# Designing a minibinder for phosphoglycolate phosphatase

The target is phosphoglycolate phosphatase from Thermococcus sibiricus.

Target sequence: MIKAISIDIDGTITYPNRRLQENAVEAIRLAENLGIPVMLVTGNSACFAYAATILIGTTGPFIAEDGGVIGDKSNNRIFLGDMGDSMILWSELKKRYPNAEMSDTMKYGERRAGLVIKRTVPVEVVRGIIEELNLDLIAVDSGYAIHVKQPHVNKGEGIRNACQKLGITPEQVAHIGDGENDLDAFKVVGYRVAVAQAPEVLKREADHVTTKPYGDGGAEGIIHILKKFGYLEI

Starting binder: MLSPEEQIKQDIQFLLQIIKSRGLDVSEEELLELMEKIVEIVEDNEDEEIFIYESVKDGKVSVDYVILDN

A model of the two together, with the target as the first chain:
Amino acid sequence: MIKAISIDIDGTITYPNRRLQENAVEAIRLAENLGIPVMLVTGNSACFAYAATILIGTTGPFIAEDGGVIGDKSNNRIFLGDMGDSMILWSELKKRYPNAEMSDTMKYGERRAGLVIKRTVPVEVVRGIIEELNLDLIAVDSGYAIHVKQPHVNKGEGIRNACQKLGITPEQVAHIGDGENDLDAFKVVGYRVAVAQAPEVLKREADHVTTKPYGDGGAEGIIHILKKFGYLEI
Amino acid sequence: MLSPEEQIKQDIQFLLQIIKSRGLDVSEEELLELMEKIVEIVEDNEDEEIFIYESVKDGKVSVDYVILDN
Repeated sequence: MIKAISIDIDGTITYPNRRLQENAVEAIRLAENLGIPVMLVTGNSACFAYAATILIGTTGPFIAEDGGVIGDKSNNRIFLGDMGDSMILWSELKKRYPNAEMSDTMKYGERRAGLVIKRTVPVEVVRGIIEELNLDLIAVDSGYAIHVKQPHVNKGEGIRNACQKLGITPEQVAHIGDGENDLDAFKVVGYRVAVAQAPEVLKREADHVTTKPYGDGGAEGIIHILKKFGYLEI
Repeated sequence: MLSPEEQIKQDIQFLLQIIKSRGLDVSEEELLELMEKIVEIVEDNEDEEIFIYESVKDGKVSVDYVILDN
């Protein structure tokens, strides 16, 4: 029995340009009004997720920094990761490559479970240093920034922790996402939805793929879950 | 930009939240030393934009910082 929905923000309840889509917000609020808490999930900072939680009006914990930070409407935070190895990496990277730059989100976003670097150096260079120093890190180039984090920090582990706060199991969660990093969420949840523009690797693992992309897909996915699990009539 | 006092308060709050979240066993003496280090870092770098961070290794927490690019 599905008792909560976890849903990505960027690419799932937004337009491609990251503007929030009204129909996705309406679908989220419909779920909430039916007694289904919604958990917003993002690779962005906890400050961003907190603001989205307040403005959209979701009651579930939010999951930020790709699972590294869990929080709630009272702005309480649980940190599943830390900055130890990431800052060892940063020190060596900056020494070798003076043109390396941290993303502004490090300070103003108050990031504490991952390092975000501007794309002034190739991700292969970052990965090379991680390997050379034997650091417990992975690096991913999003096309907009290089994200470095501990491997145990992921959306699935974030969802597990958020479920404990709600008093539910991950099998009682339906997840809606659009990216490869949603595979980790799919590994723990009871129902898996991919939006239409998601990569093939995510769609293959989904229980349902929406016909519409982006925020239209997020809205469609929410309605699908509510109907499938008996909260709305078919 | 945060004032030095606001930055100290914020970074101490992050330290306390990480200790609690990770279930770390930190003595009162160790906690005081970490808090004093945060104060010292902020006060010694009032003219710089800094990022203070926490590291957890083998159940121990430490505090350090970097100066952000100008």

All structures here are computed, so every effect on binding is a prediction, not a measurement.

## Mutant 1

Q: What does Arg22→Phe + Ile50→Tyr + Phe51→Glu do to the binder?

A: It ranks far worse than the start, which remains the current lead. No reliable pose emerges. Removing Arg22's salt bridge to target Asp82 and putting a charge where Phe51 meets target Met106 may both contribute.

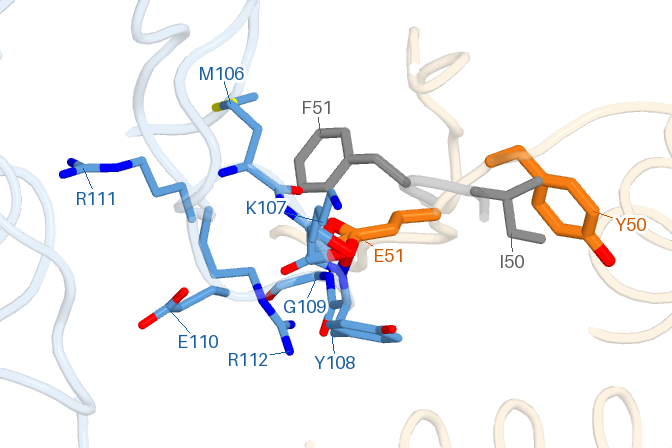
Phe51→Glu + Ile50→Tyr near target Met106 and Lys107, with old side chains gray, new ones orange and target residues blue. Here and below, any dashes link polar atoms that lie close in one sampled model; a bond that most other predictions lack is treated as absent in the text.

## Mutant 2

Q: How does Gln13→Asp + Phe14→Trp fare?

A: It ranks worse. On the first helix, Phe14 rests against target Phe79, Glu110 and Arg112, whereas tryptophan here keeps only Arg112. Position 13 has no steady contact either way.

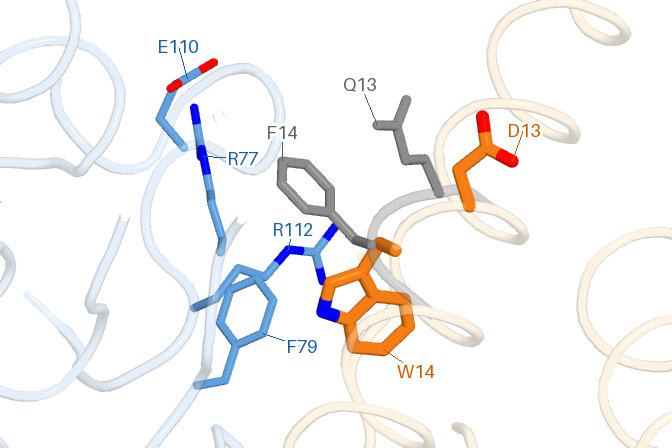
Phe14→Trp + Gln13→Asp near target Phe79 and Arg112.

## Mutant 3

Q: What about Phe14→Tyr + Val56→Lys?

A: This mutant is expected to be a much weaker binder. Val56, on the first strand, originally packs against target Asp82 and hydrogen-bonds to it through its backbone. Without a dependable new pose, the cause is unclear.

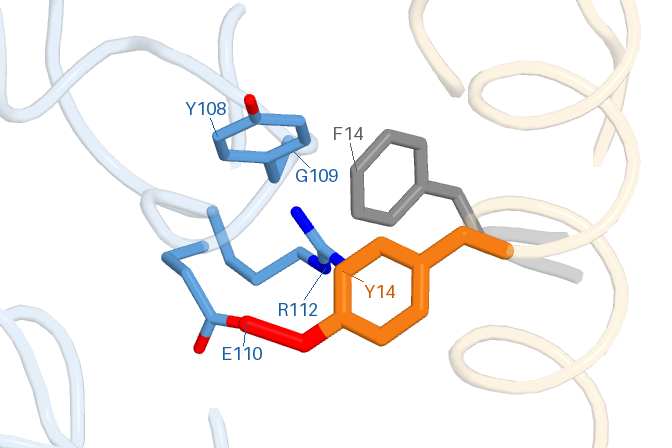
Phe14→Tyr near target Glu110 and Arg112, with the old binder overlaid on the new pose.

## Mutant 4

Q: What follows from Phe51→Tyr + Glu54→Pro?

A: The pair ranks better and becomes the current lead. On the first strand, Tyr51 keeps target Met106, adds Met83 and Met87, and hydrogen-bonds to the target's Arg111 backbone. These gains may outweigh losing Glu54's backbone bond to target Met83 and salt bridge to target Arg112, though neither swap is tested alone.

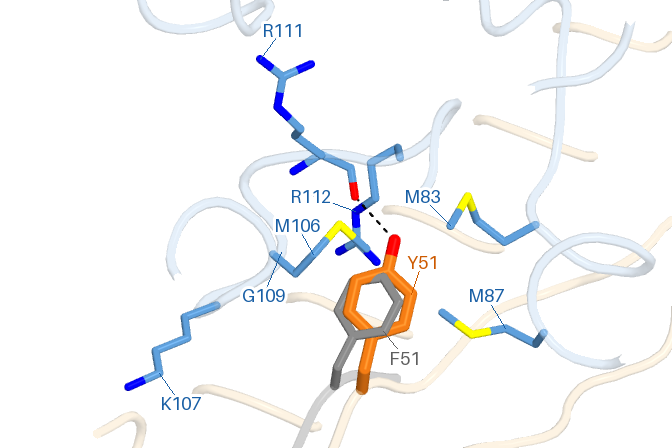
Phe51→Tyr with target Met83, Met87, Met106 and Arg111.

## Mutant 5

Q: How does Glu49→Trp + Tyr53→Val + Val56→Asp compare?

A: It is far inferior by the score, and its pose is uncertain. Valine may be too short to replace Tyr53 against target Met83 and Met87, and Asp56 could repel target Asp82.

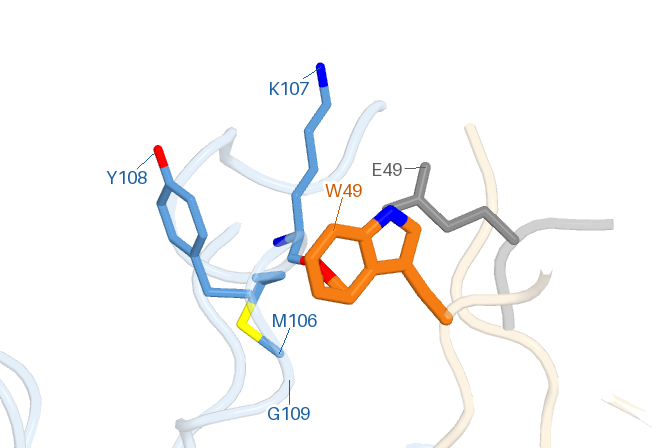
Glu49→Trp near target Lys107 and Tyr108.

## Mutant 6

Q: What happens with Tyr53→Phe + Val56→Ile + Val66→Phe?

A: The ranking hardly moves, so the lead stays. Phe53 holds target Met83 and Met87 without a hydroxyl, and Ile56 meets target Asp82. On the second strand, Phe66 reaches additional target residues, including Met102 and Leu115. Losses elsewhere, such as Asp11's salt bridge to target Arg112, may offset this.

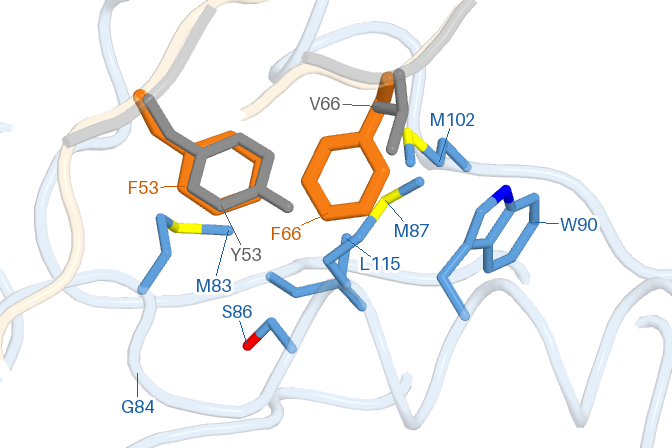
Val66→Phe + Tyr53→Phe with target Met83, Met87 and Trp90.

## Mutant 7

Q: What is the effect of Gln10→Asp + Ile18→Phe?

A: A stronger binder is expected, and both helix swaps join the current lead. Position 18 shifts its packing from target Phe79 to Asp82. Position 10 gives up a hydrogen bond to the target's Tyr108 backbone and grazes target Arg112, whose positive charge may suit aspartate.

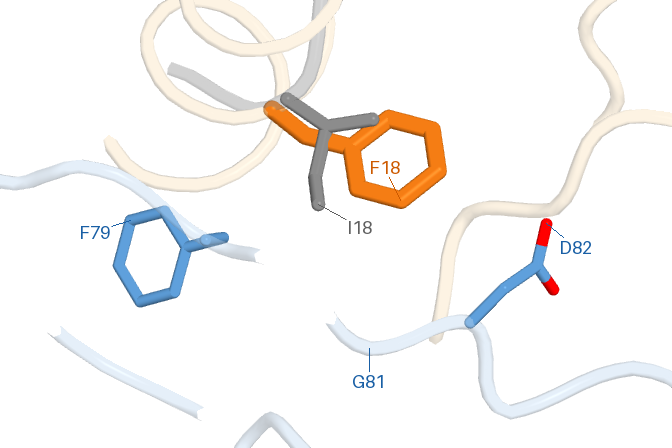
Ile18→Phe near target Phe79 and Asp82.

## Mutant 8

Q: Where does Glu49→Phe + Tyr53→Asn rank?

A: It ranks far worse. Small, polar Asn53 keeps target Met83 but loses Met87, probably leaving this greasy patch poorly covered. In the binder's loop, Phe49 retains target Lys107 but loses Tyr108.

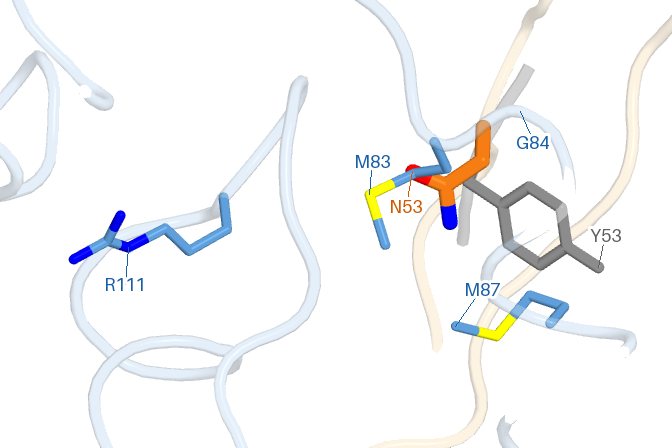
Tyr53→Asn with target Met83 and Met87.

## Mutant 9

Q: What does Phe14→Tyr + Tyr51→Gln bring?

A: Binding is expected to weaken. Tyr14 preserves the contacts with target Phe79 and Arg112. Gln51 still bonds to the target's Arg111 backbone but loses all its methionine packing, suggesting that the hydrogen bond cannot stand in for the ring.

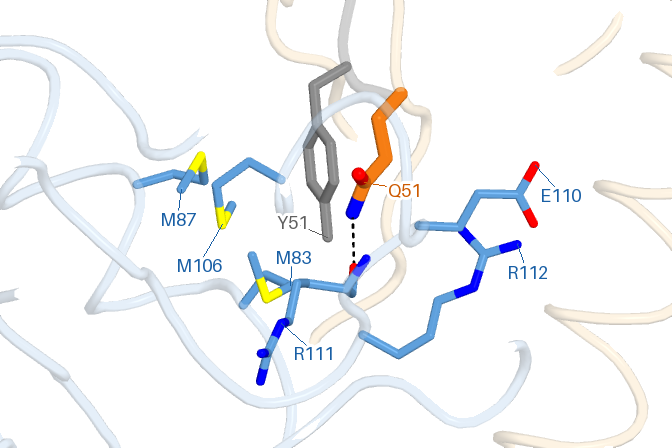
Tyr51→Gln with target Met83, Met87, Met106 and Arg111.

## Mutant 10

Q: How about Phe14→Glu + Gln17→Asn + Val56→Tyr?

A: By the score it is far inferior, with no trustworthy pose. In the lead, Phe14 and Gln17 both lie against target Phe79, a ring that an acid and a shorter amide may cover poorly.

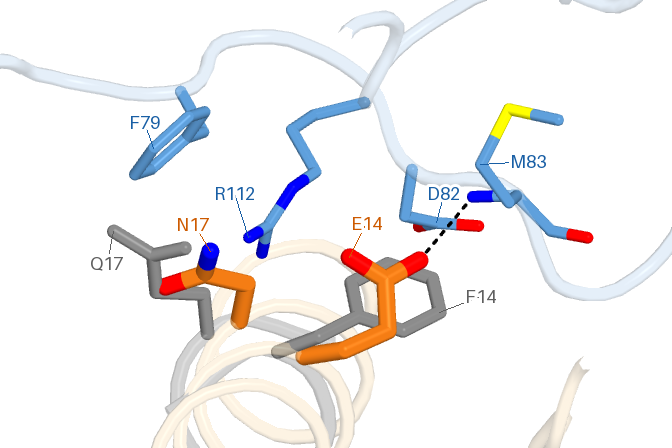
Phe14→Glu + Gln17→Asn near target Phe79 and Arg112, with the old binder overlaid on the new pose.

## Mutant 11

Q: What comes of Ser3→Pro + Phe14→Trp + Arg22→Gln?

A: It ranks slightly better and becomes the current lead. Trp14 keeps target Phe79 and Arg112 and adds Met83, unlike in mutant 2, so its fit seems to depend on the surrounding sequence. Gln22 loses arginine's hydrogen bonds to the target backbone at Leu80 and Gly81, while Pro3 makes no lasting contact.

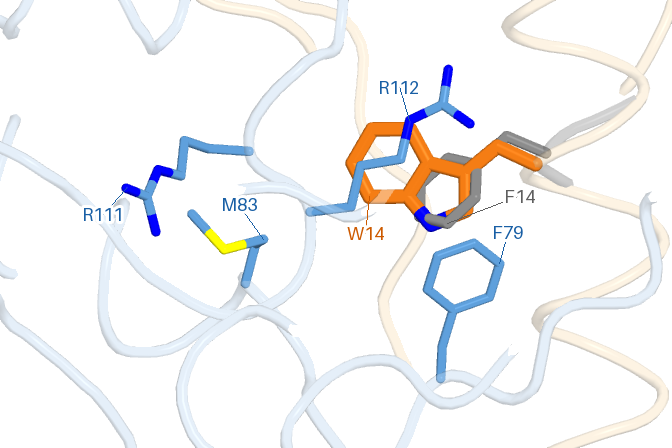
Phe14→Trp with target Phe79, Met83 and Arg112.

## Mutant 12

Q: How does Glu49→Gln + Leu68→Ile + Asp69→Trp fare?

A: It ties with the lead, roughly, and is not kept. These loop swaps loosen contact with target Lys107 and remove the salt bridge to target Lys94, suggesting neither is essential. Ile68 still touches target Met102.

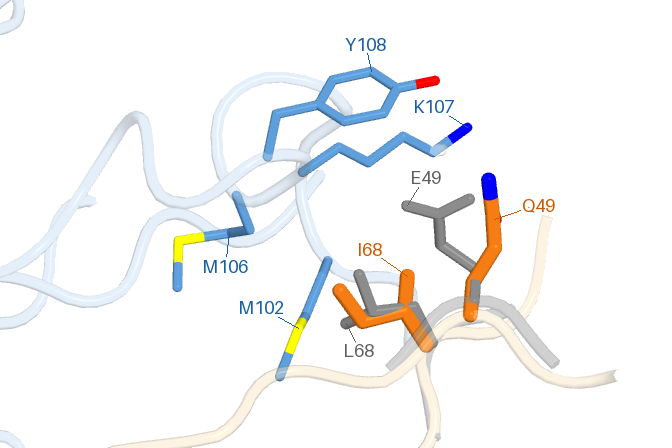
Leu68→Ile + Glu49→Gln near target Met102 and Lys107.

## Mutant 13

Q: What happens with Trp14→Met + Ser21→Val + Tyr53→Leu?

A: A much weaker binder is expected, and no pose is convincing. The interface rings at 14 and 53 disappear, along with the Ser21 hydroxyl that bonds to the target's Phe79 backbone. Any of these losses could be responsible.

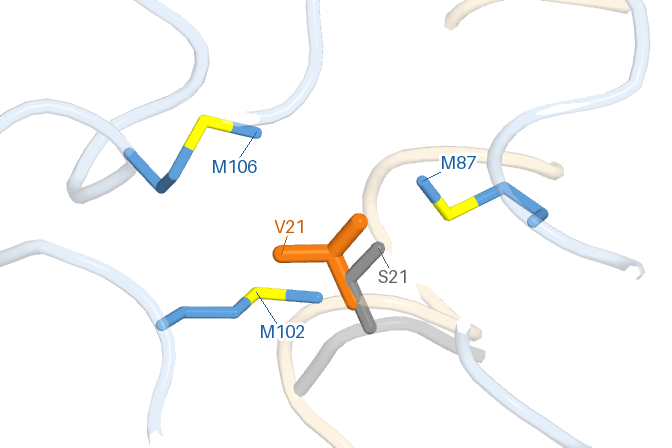
Ser21→Val near target Met87, Met102 and Met106, with the old binder overlaid on the new pose.

## Mutant 14

Q: What about Gln13→Met + Ser55→Lys + Asp69→Lys?

A: This one ranks worse. Lys69 replaces a salt bridge to target Lys94 with a nearby like charge, so repulsion is a plausible cause. Lys55 settles against target Gly84, and Met13 finds no steady partner.

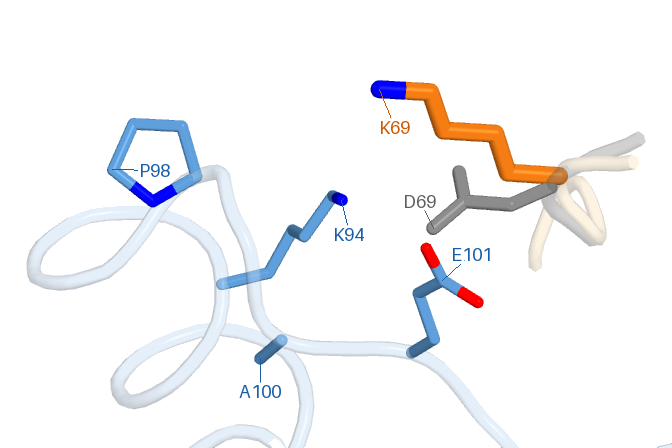
Asp69→Lys near target Lys94.

## Mutant 15

Q: Where does Glu6→Ala + Ile12→Thr rank?

A: It ranks about level, leaving the lead in place. Neither helix position holds the target before or after its swap.

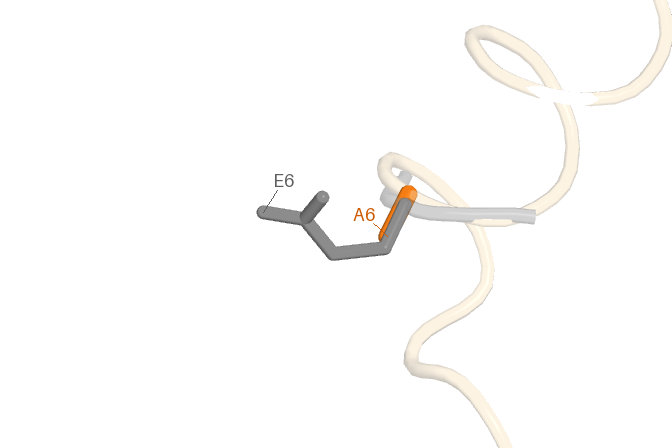
Glu6→Ala, with no target residue close enough to draw.

## Mutant 16

Q: What does Ile12→Thr + Glu46→Lys do?

A: Predicted binding is essentially unchanged, and the lead stays. Neither position engages the target steadily, which may explain why reversing the loop charge at 46 is tolerated.

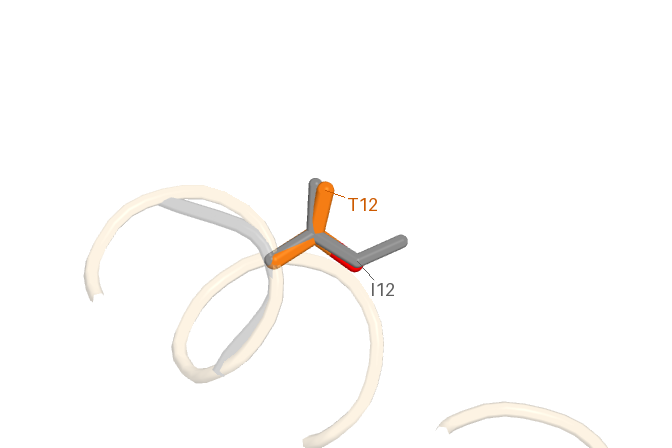
Ile12→Thr, with no target residue nearby.

## Mutant 17

Q: How does Ser21→Phe + Leu68→Gln compare?

A: It ranks far worse and cannot be placed reliably. Ser21 nestles against target Ile78 and Phe79, where phenylalanine may be too bulky and has no hydroxyl to offer. Polar Gln68 may also suit target Met102 less than leucine does.

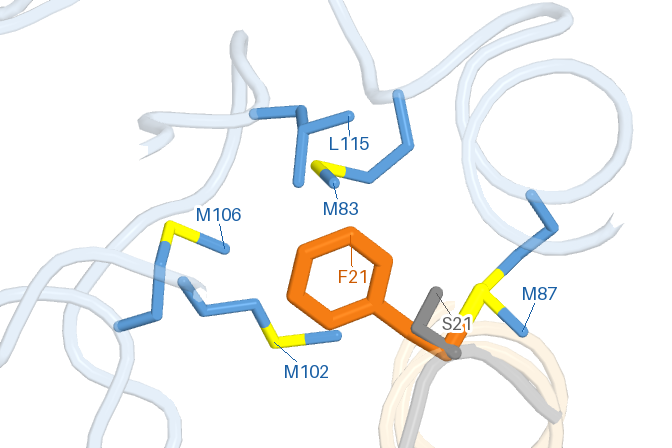
Ser21→Phe near target Met83, Met87 and Met102, with the old binder overlaid on the new pose.

## Mutant 18

Q: What follows from Met35→Ile + Asp64→Asn?

A: The mutant is comparable by the score and is not adopted. These positions, on the second helix and second strand, have no stable target contact in either form.

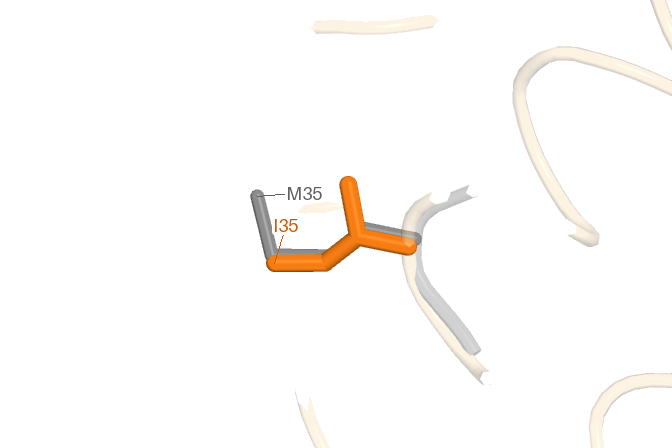
Met35→Ile, with no target residue in range.

## Mutant 19

Q: What is the effect of Gln13→Gly + Trp14→Tyr + Asp69→Asn?

A: It ranks about the same, so the lead stands. Tyr14 keeps target Phe79 and Arg112 but loses Met83. Neutral Asn69 trades the salt bridge with target Lys94 for a hydrogen bond to the target's Met102 backbone, and Gly13 gives up only a faint touch on target Asn75.

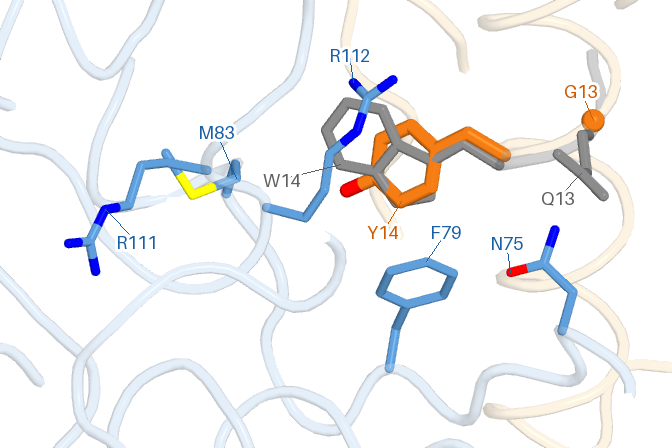
Trp14→Tyr + Gln13→Gly near target Asn75, Phe79 and Arg112.

## What this target wants

The best design is mutant 11, which ranks far better than the start and has a confidently predicted interface. It carries Ser3→Pro + Gln10→Asp + Phe14→Trp + Ile18→Phe + Arg22→Gln + Phe51→Tyr + Glu54→Pro.

Final binder: MLPPEEQIKDDIQWLLQFIKSQGLDVSEEELLELMEKIVEIVEDNEDEEIYIYPSVKDGKVSVDYVILDN

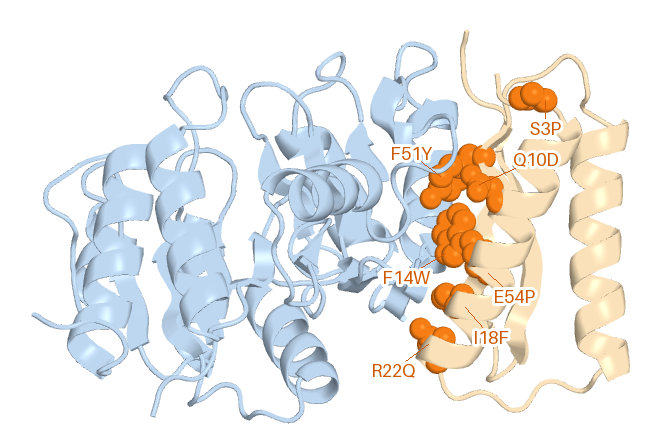
The final complex, with the target pale blue, the binder pale orange and side chains that differ from the start as orange spheres.

The predictions favor aromatic rings on the binder's first strand, covering target Met83 and Met87. Tyrosine suits position 51, where it also reaches the target's Met106 and the backbone of its Arg111, and either tyrosine or phenylalanine suits 53. Binder Val66 and Leu68 extend this hydrophobic cover to target Met102.

Along the first helix, they favor an aromatic at 14 against target Phe79 and Arg112, with Gln17 and a small, hydrogen-bonding Ser21 also holding target Phe79. In the final model, binder Phe18 rests on target Asp82 and binder Asp10 forms a salt bridge with target Arg112.

Because the swaps come in groups, each warning is an inference. The predictions argue against removing the rings at binder positions 14, 51 or 53, putting a larger hydrophobic residue at 21, placing a charge or tyrosine at 56, and setting a positive charge at 69 beside target Lys94.